# Substitutions in a nanobody against a TenI domain-containing protein

The target is the thiamine phosphate synthase/TenI domain-containing protein from Methanomassiliicoccales.

Target sequence: MLIVSVTDRKHCVRPLAEQIELICRGGADAVVLRERDLGRAEYMELAHRTMDICRSFGTEFIAHGGADRAEELGADGAWMTFAELEEKGRPAHMKAVVSVHSLLEAADACRLGADMLVFGNVCETSCKPGKPAAGFGALREVCASSSVPVLAIGGMDAPAARLAAEAGAAGVCLMSGLMSADDPETIVAGIRASSGRR

Starting nanobody, with both chains numbered sequentially as shown: QVQLVESGGGLVQAGGSLRLSCAASGLTFGFPIMGWFRQAPGKEREFVAAIRSDGSTEYADSVKGRFTISRDNSKNTQYLQMNSLKPEDTAVYYCAAARLYLGVEESYFSYWGQGTQVTVSS

Folding the sequences together gives this model.
Amino acid sequence: MLIVSVTDRKHCVRPLAEQIELICRGGADAVVLRERDLGRAEYMELAHRTMDICRSFGTEFIAHGGADRAEELGADGAWMTFAELEEKGRPAHMKAVVSVHSLLEAADACRLGADMLVFGNVCETSCKPGKPAAGFGALREVCASSSVPVLAIGGMDAPAARLAAEAGAAGVCLMSGLMSADDPETIVAGIRASSGRR
Amino acid sequence: QVQLVESGGGLVQAGGSLRLSCAASGLTFGFPIMGWFRQAPGKEREFVAAIRSDGSTEYADSVKGRFTISRDNSKNTQYLQMNSLKPEDTAVYYCAAARLYLGVEESYFSYWGQGTQVTVSS
Repeated sequence: MLIVSVTDRKHCVRPLAEQIELICRGGADAVVLRERDLGRAEYMELAHRTMDICRSFGTEFIAHGGADRAEELGADGAWMTFAELEEKGRPAHMKAVVSVHSLLEAADACRLGADMLVFGNVCETSCKPGKPAAGFGALREVCASSSVPVLAIGGMDAPAARLAAEAGAAGVCLMSGLMSADDPETIVAGIRASSGRR
Repeated sequence: QVQLVESGGGLVQAGGSLRLSCAASGLTFGFPIMGWFRQAPGKEREFVAAIRSDGSTEYADSVKGRFTISRDNSKNTQYLQMNSLKPEDTAVYYCAAARLYLGVEESYFSYWGQGTQVTVSS
């Protein structure tokens, strides 16, 4: 199962670079630099630093905020909204990771050339341990009809990741669950071990 | 620092064999997907073979039946056994790897070796 870390520096328990290093050391497959309040220069500087950390661990780097930014950085992938994919099409030379919120958007994104879908919020209001949200049913439908891998996002933790895998998700995106963790390395390693990956 | 290091290239007569190796160093966790691309002089780099951590494989049509890809997950190393070599197999061979493997397009591989020369003389 793929494990993707989505950043949120404002809710991170330590400096972001240090948190990302621990996340990568735990075996995260990709980091998405999602810092929507940063200006362009600040984002690019943080992105280059993040990319250096990812490269040190064999982690892939995904730029949030659209294909143009991802191309400028030479990122491994571009995180795109469905609207952006629909309006501008996919980037030619990197992974198109497209956020979708419905079965219809997921089907259209596949037709438009998305390489990977991110479906959420799976646990929009109350994804707590032991209580699957109504979103896992929708996740199952999206996964069953998708021609490309689907990642689950929204309220993801270790129990929810197991449920997402059972629904057919190829992986999960964790934001606050890794940003606010004192030991994100162990969380990532734990999810990794439970999927049969070492 | 993650590095992919190829070895085993060289000069061989047509009909001969070579075995390429690629070790991924600097990793705690191996790549889910490793593979080989090649680039002949004056041509675009093209896919040769890929292998997933579960051992499943994919080959370019031009090498099926002649080339065999394998991996040792404990050593983070992949191998390409090349049999019945032809002059048209002459190229620089590149080790490639990804965590988010989506297919065999060059752009889906995020980590690359520096390449090793294979020359097949007639």

Structures and outcomes alike are computed expectations from a predictive model, not measurements, and real binding may differ.

1. Phe29 to Thr. Phe29, in CDR1 of the starting design, packs against Gly26, Gly27, Arg192 and Arg198 of the target. Bearing the Phe29 to Thr substitution, the binder is predicted to bind the target more strongly, and this mutant becomes the parent. Thr29 touches only Arg192, but adds a hydrogen bond to it. Next to it, the binder's Thr28 gains a side-chain hydrogen bond to the backbone of target Arg25. A likely reason is that a polar side chain suits the charged Arg192 better than a purely nonpolar ring does.

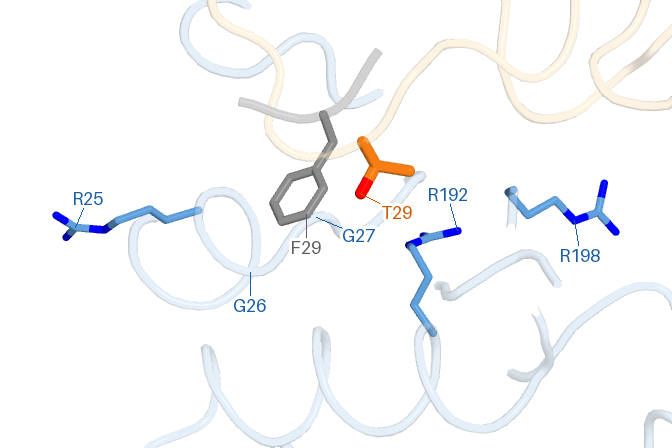
Phe29 to Thr, with the old side chain in gray, the new one in orange and target residues including Arg25, Arg192 and Arg198 in blue. Each close-up shows one of several predicted models, with close polar atoms joined by dashes; the description keeps to bonds found in a majority of the models.

2. Pro32 to Thr. Pro32, also in CDR1, makes only slight contact with the target's Leu2 and Asp29. In silico, the Pro32 to Thr variant's affinity declines relative to the parent, which is retained. Thr32 has no lasting contact with the target. Elsewhere, binder Thr29 no longer packs on Arg192 and binder Leu100 no longer packs on Ile62, while binder Leu102 gains packing on Lys95 and Asp115. With contacts both lost and gained, the cause remains unclear.

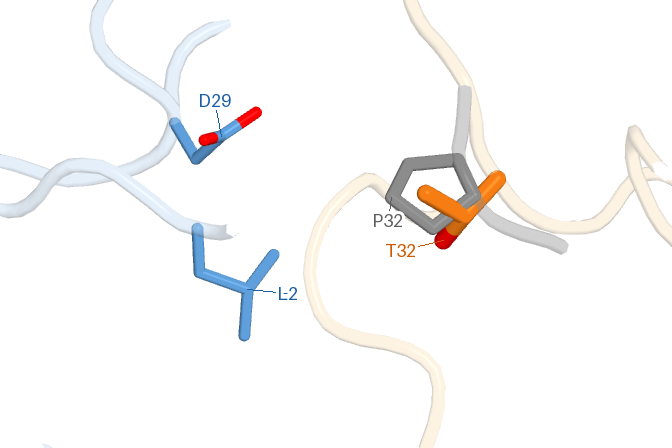
Pro32 to Thr, shown with target residues Leu2 and Asp29.

3. Leu27 to Ala, Tyr108 to Lys and Ser110 to Val. This mutant carries three mutations. Leu27 lightly touches Phe57 and Gly58 of the target. Tyr108, in CDR3, packs on Met94, Lys95 and Asp115, its side chain hydrogen-bonds to Arg90 and Asp115, and its backbone bonds to Lys95. Ser110 hydrogen-bonds to Glu60 and Asp76, and through its backbone to Arg55. As for the triple mutant, the binder is predicted to end up binding much worse, so the parent stays. Lys108 keeps the backbone bond but brings its positive charge close to Arg90, and Val110 packs on Glu60 and Asp76 without hydrogen bonds. Either change could contribute, since like charges repel and Val has no polar side-chain group, but the three mutations cannot be separated here.

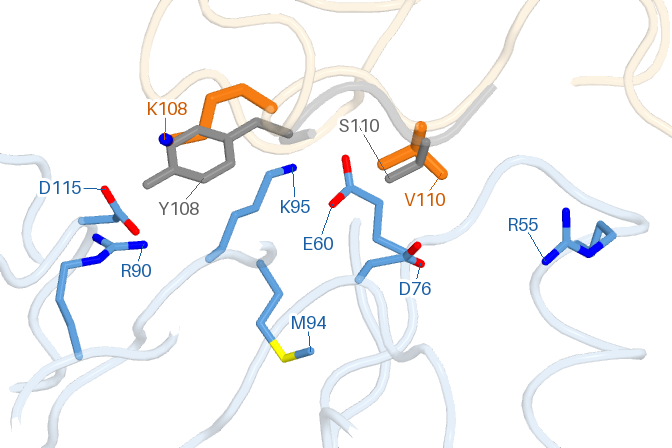
Tyr108 to Lys and Ser110 to Val, shown with target residues including Arg55, Glu60, Asp76, Arg90 and Asp115.

4. Tyr111 to His. Tyr111, near the end of CDR3, packs on target residues Arg55, Gly58 and Thr59, and its side chain hydrogen-bonds to the backbone of Cys54 and Thr59. Predicted target affinity of the Tyr111 to His mutant versus the parent: much lower. The parent is kept. His111 packs on Gly58 alone and makes neither hydrogen bond. Ser110 of the binder also loses its backbone bond to Arg55. The smaller His ring probably cannot cover the same surface.

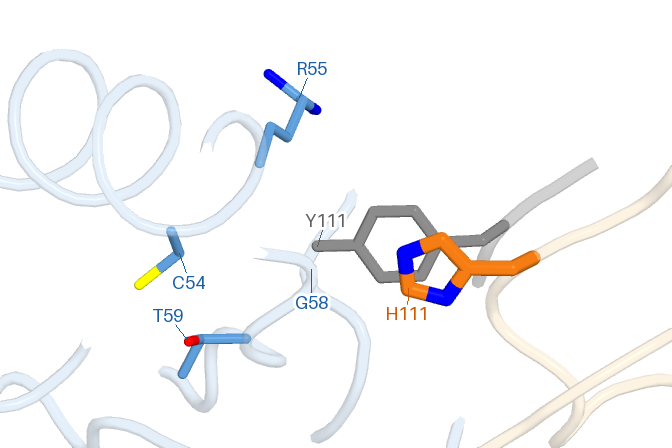
Tyr111 to His, shown with target residues Cys54, Arg55, Gly58 and Thr59.

5. Pro32 to Val. The mutation returns to Pro32 and its slight contacts with Leu2 and Asp29 of the target. For the Pro32 to Val variant, predicted affinity for the target falls far below the parent's, and the parent is unchanged. Val32 makes no steady contact, and binder Leu100 loses packing on Ile62 and Met116. Because polar Thr and nonpolar Val both do worse than Pro here, polarity alone does not account for the preference, and the contacts offer no clear alternative.

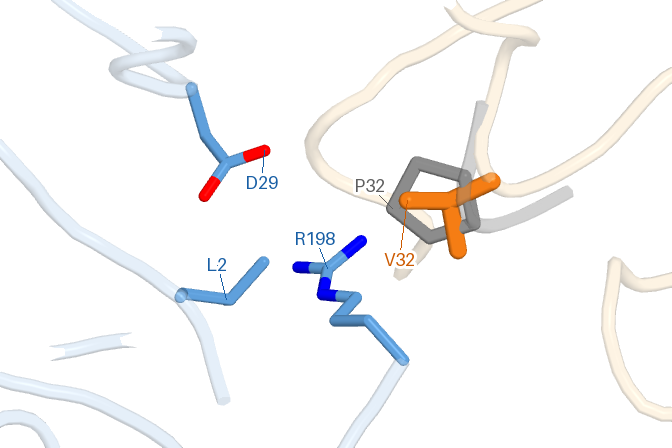
Pro32 to Val, shown with target residues Leu2, Asp29 and Arg198.

6. Thr29 to Gln, Tyr101 to His and Ser110 to Trp. In the parent, Thr29 packs on and hydrogen-bonds to the target's Arg192, Tyr101 packs on Lys95 and Asp115, and Ser110 hydrogen-bonds to Glu60 and Asp76, with its backbone bonded to Arg55. Applied together to this binder, the three mutations are predicted to be strongly detrimental to binding the target, and none is carried forward. The model does not place this mutant reliably, so its new contacts cannot be read. The bulk of Trp at a position held by small Ser is one plausible problem, though no single mutation can be blamed.

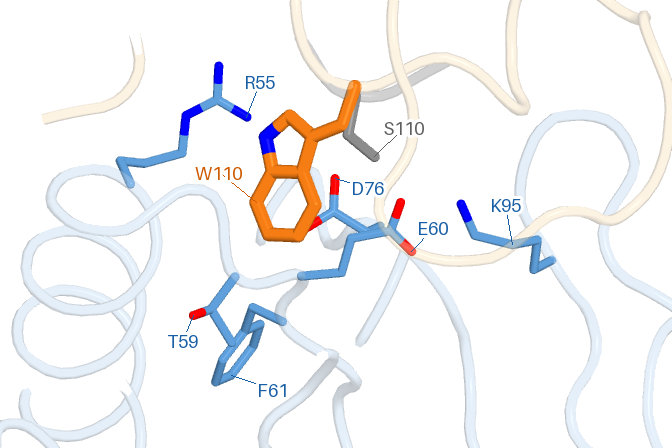
Ser110 to Trp, laid onto the earlier design's pose, with target residues including Arg55, Glu60, Asp76 and Lys95.

7. Thr29 to Tyr, Ile33 to Val and Ser53 to Asp. Thr29 contacts the target's Arg192 as before, whereas Ile33 in CDR1 and Ser53 in CDR2 have no steady contact with the target. Bearing these three substitutions, the binder is predicted to bind the target more strongly, and all three pass into the new parent. Tyr29 packs on Gly26, Gly27, Arg192 and Arg198, while Val33 and Asp53 still make no steady contact. Binder Thr28 gives up its contacts with Arg25 and Gly27. The larger aromatic ring covers more of the target than Thr does, which may help, but the gain cannot be assigned to Tyr29 alone.

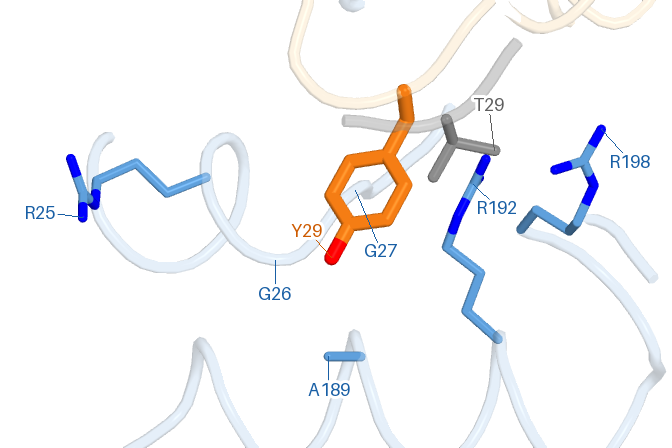
Thr29 to Tyr, shown with target residues including Gly26, Gly27, Arg192 and Arg198.

8. Phe31 to Tyr. Phe31, in CDR1, packs on Gly58 of the target. In silico, the Phe31 to Tyr variant's affinity drops far below that of the parent, which remains in place. Tyr31 keeps only a faint contact with Gly58, and no other contact changes are seen. The added hydroxyl makes the side chain more polar without gaining a partner on the target, a possible reason for the loss.

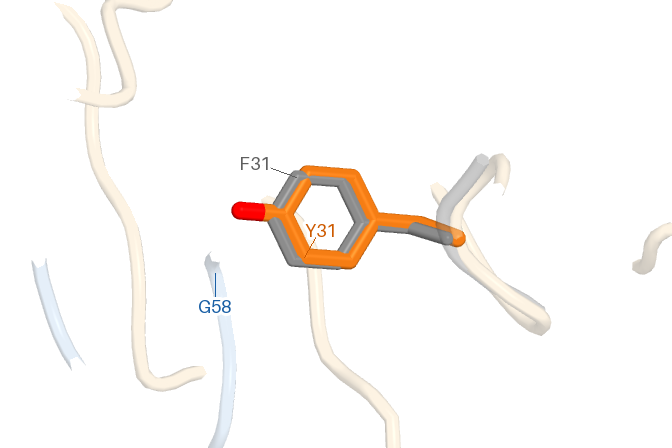
Phe31 to Tyr, shown with target residue Gly58.

9. Leu102 to Val. Leu102, in CDR3, packs on Lys95, Asp115 and Pro149 of the target. As for Leu102 to Val, the binder is predicted to end up binding better, and the mutant becomes the parent. Val102 still packs on Lys95 and Asp115, and exchanges Pro149 for Met116. Binder Leu100 also gains packing on Met116 and a backbone hydrogen bond to Lys95, while binder Ser110 loses its hydrogen bond to Lys95. The smaller nonpolar side chain may simply fit this site better.

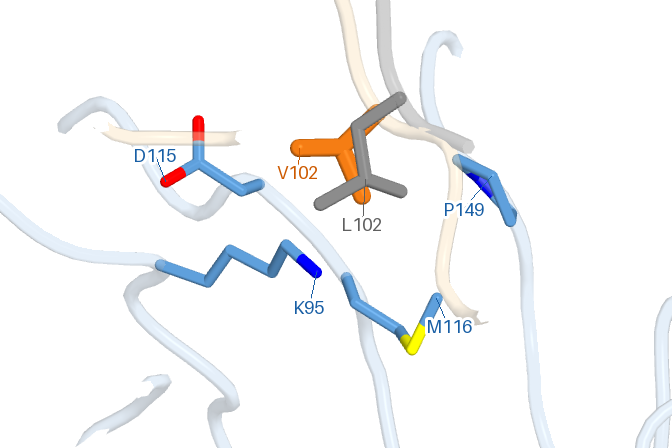
Leu102 to Val, shown with target residues Lys95, Asp115, Met116 and Pro149.

10. Tyr108 to Ala. Tyr108 packs on the target's Met94, Lys95 and Asp115, hydrogen-bonds to Asp115 through its side chain, and bonds to Lys95 through its backbone. Predicted target affinity of the Tyr108 to Ala mutant versus the parent: about the same. The parent is retained. Ala108 keeps only the backbone bond to Lys95, and binder Ser110 gains packing on Asp76. The Tyr side chain therefore seems to add little here, despite its several contacts.

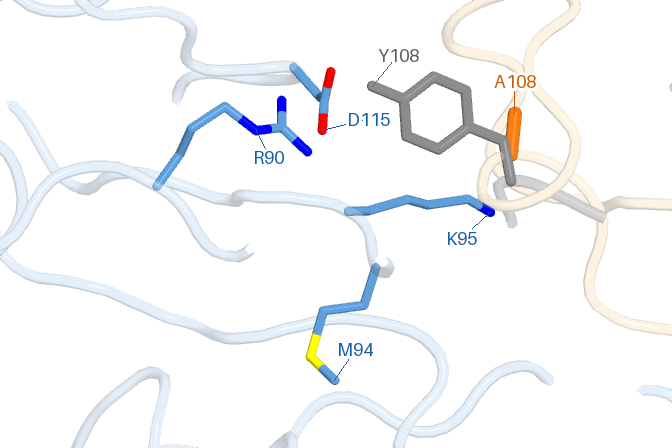
Tyr108 to Ala, shown with target residues Arg90, Met94, Lys95 and Asp115.

11. Gly26 to Ala, Arg99 to Leu and Val102 to Thr. The binder's Gly26 lightly touches the target's Ser56. Arg99 packs on Asp29, Gly58 and Glu60, its side chain hydrogen-bonds to the backbone of Gly58, and its backbone bonds to Glu60, although target Arg192 and Arg197 lie close with the same charge. Val102 packs on Lys95, Asp115 and Met116. For this triple variant, predicted affinity for the target falls far below the parent's, and the parent stands. No reliable placement is available for the new side chains. Leu99 lacks the positive charge that suits Asp29 and Glu60, a plausible but unisolated cause.

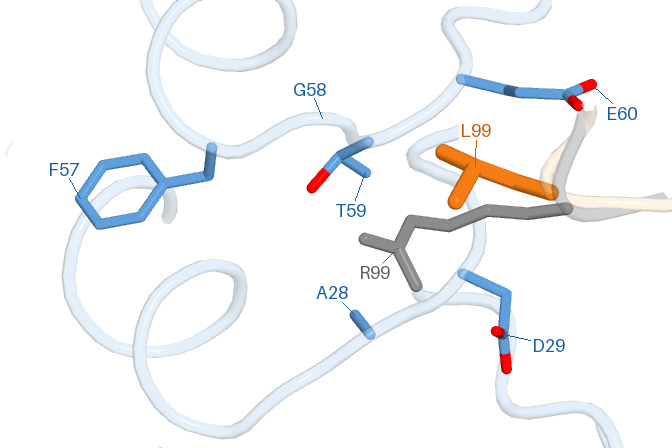
Arg99 to Leu, laid onto the earlier design's pose, with target residues including Asp29, Gly58 and Glu60.

12. Leu27 to Met. Leu27 makes light contact with Phe57 and Gly58 of the target. Applied to this binder, Leu27 to Met is predicted to be roughly neutral for binding the target, and the parent is kept. Met27 still brushes Phe57 but not Gly58. Exchanging one nonpolar side chain for another at a lightly used position would be expected to change little.

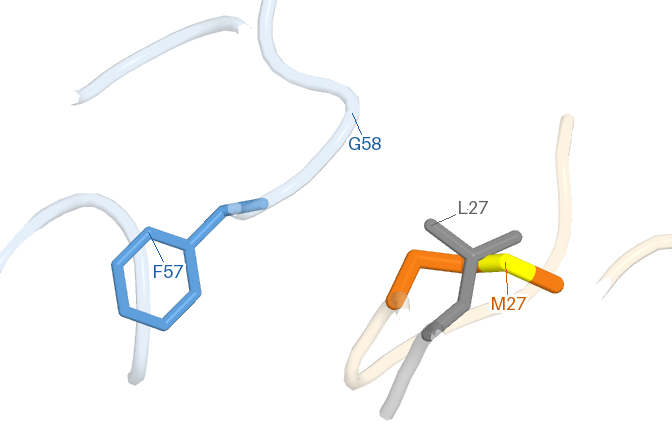
Leu27 to Met, shown with target residues Phe57 and Gly58.

13. Tyr29 to Phe, Leu100 to Tyr and Tyr101 to Asn. Tyr29 packs on target residues Gly26, Gly27, Arg192 and Arg198. Leu100 packs on Leu2, Ala30, Glu60, Lys95 and Met116, with backbone hydrogen bonds to Glu60 and Lys95. Tyr101 just reaches Pro149. Bearing these three substitutions, the binder is predicted to bind the target much less strongly, so the parent is unchanged. The mutant's pose is too uncertain to give new contacts. Tyr is bulkier and more polar than Leu, which may disturb the position 100 site, but the mutations are not tested separately.

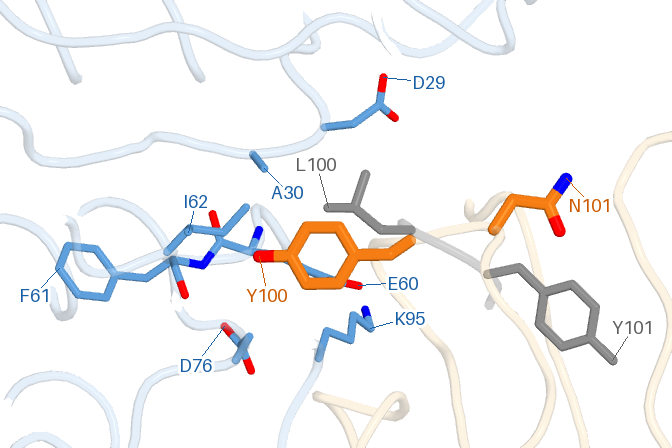
Leu100 to Tyr and Tyr101 to Asn, laid onto the earlier design's pose, with target residues including Ala30, Glu60 and Lys95.

14. Leu100 to Glu. Leu100 is mutated alone, from the same packing against Leu2, Ala30, Glu60, Lys95 and Met116 of the target and the same two backbone bonds. In silico, the Leu100 to Glu variant's affinity declines sharply relative to the parent, which is retained. The new side chain cannot be placed with confidence. Glu brings a negative charge to a partly nonpolar site that already contains Glu60, a likely penalty even with Lys95 nearby.

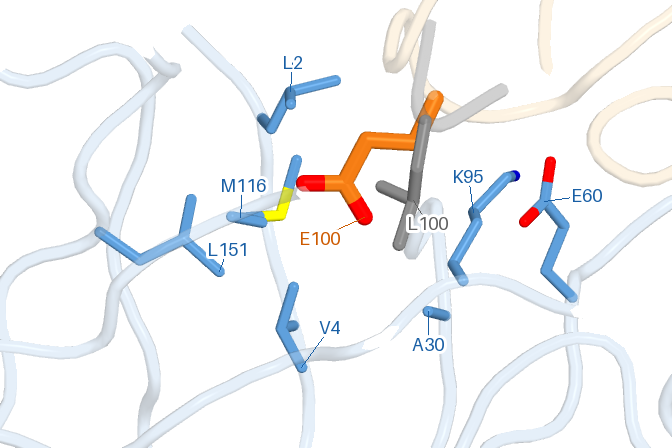
Leu100 to Glu, laid onto the earlier design's pose, with target residues including Leu2, Glu60, Lys95 and Met116.

15. Ser110 to Leu. Ser110 hydrogen-bonds to Glu60 and Asp76 of the target, packs on Glu60, and bonds to Arg55 through its backbone. As for Ser110 to Leu, the binder is predicted to end up binding far worse, and the parent stays. Leu110 packs on Glu60 and Asp76 but makes none of those hydrogen bonds. Binder Arg99 gains a salt bridge with Asp29, while binder Tyr111 loses its bond to the backbone of Cys54. A nonpolar side chain cannot hydrogen-bond to the two acidic residues, which probably explains much of the loss.

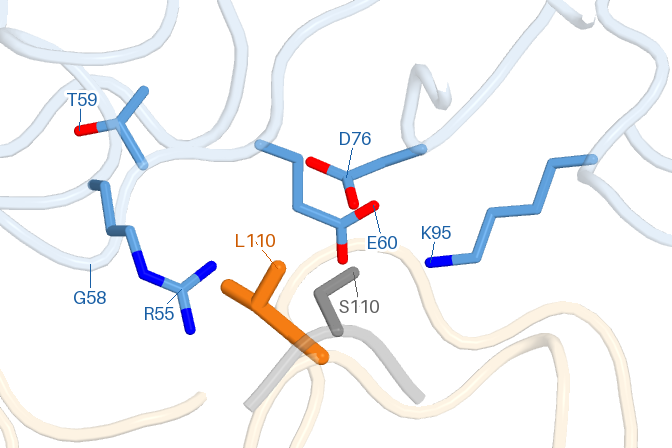
Ser110 to Leu, shown with target residues including Arg55, Glu60 and Asp76.

16. Phe31 to Val. Phe31 packs on the target's Gly58. Predicted target affinity of the Phe31 to Val mutant versus the parent: lower. The parent is kept. Val31 has no steady contact with the target. Binder Tyr111 loses its hydrogen bond to the backbone of Cys54 and its packing on Thr59, although binder Arg99 gains a salt bridge with Asp29. Val is smaller than Phe and not aromatic, so it probably fails to fill the same space.

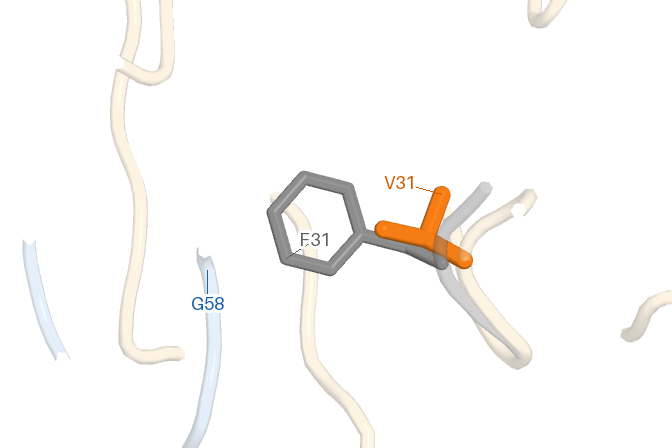
Phe31 to Val, shown with target residue Gly58.

The best design overall is the parent left after the last mutant. It differs from the start by Phe29 to Tyr, Ile33 to Val, Ser53 to Asp and Leu102 to Val, and its predicted affinity is far higher than that of the starting nanobody.

Final sequence: QVQLVESGGGLVQAGGSLRLSCAASGLTYGFPVMGWFRQAPGKEREFVAAIRDDGSTEYADSVKGRFTISRDNSKNTQYLQMNSLKPEDTAVYYCAAARLYVGVEESYFSYWGQGTQVTVSS

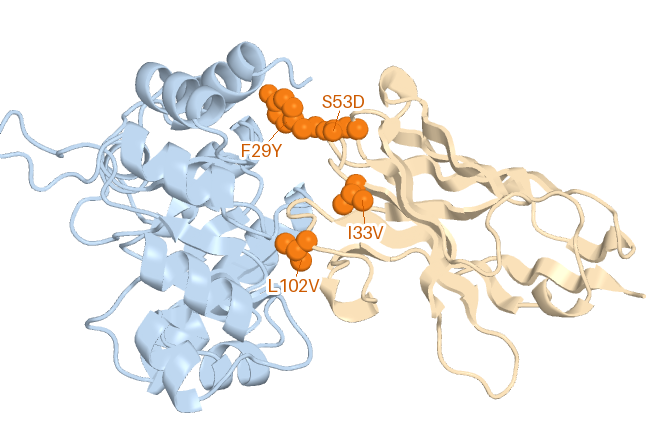
The whole final complex, with the target in pale blue, the binder in pale orange and the side chains that differ from the start as orange spheres.

What this target wants from a binder

The predictions favor a CDR3 that carries most of the interface, supported by CDR1. Position 110 favors small, polar Ser, which can hydrogen-bond to Glu60 and Asp76 of the target; Leu alone is much worse, and Val and Trp appear only in failing combinations. Position 111 favors Tyr over His, for its broader packing and its bonds to the backbone of Cys54 and Thr59. Position 100 favors nonpolar Leu, and an acidic residue there is best avoided. Position 102 favors compact, nonpolar Val over Leu. Arg99 sits well beside Asp29 and Glu60, but its importance is not tested alone.

In CDR1, position 31 favors Phe, since both Tyr and Val are worse. Position 29 favors Thr over Phe, and Tyr does well there alongside two other mutations, so its own share is unsettled, as are those of Val33 and Asp53. Pro32 is best left alone, for reasons the contacts do not reveal. Positions 27 and 108 look more forgiving: Met27 and Ala108 are each predicted to be about neutral, so a long list of contacts, as Tyr108 has, does not guarantee that a side chain matters.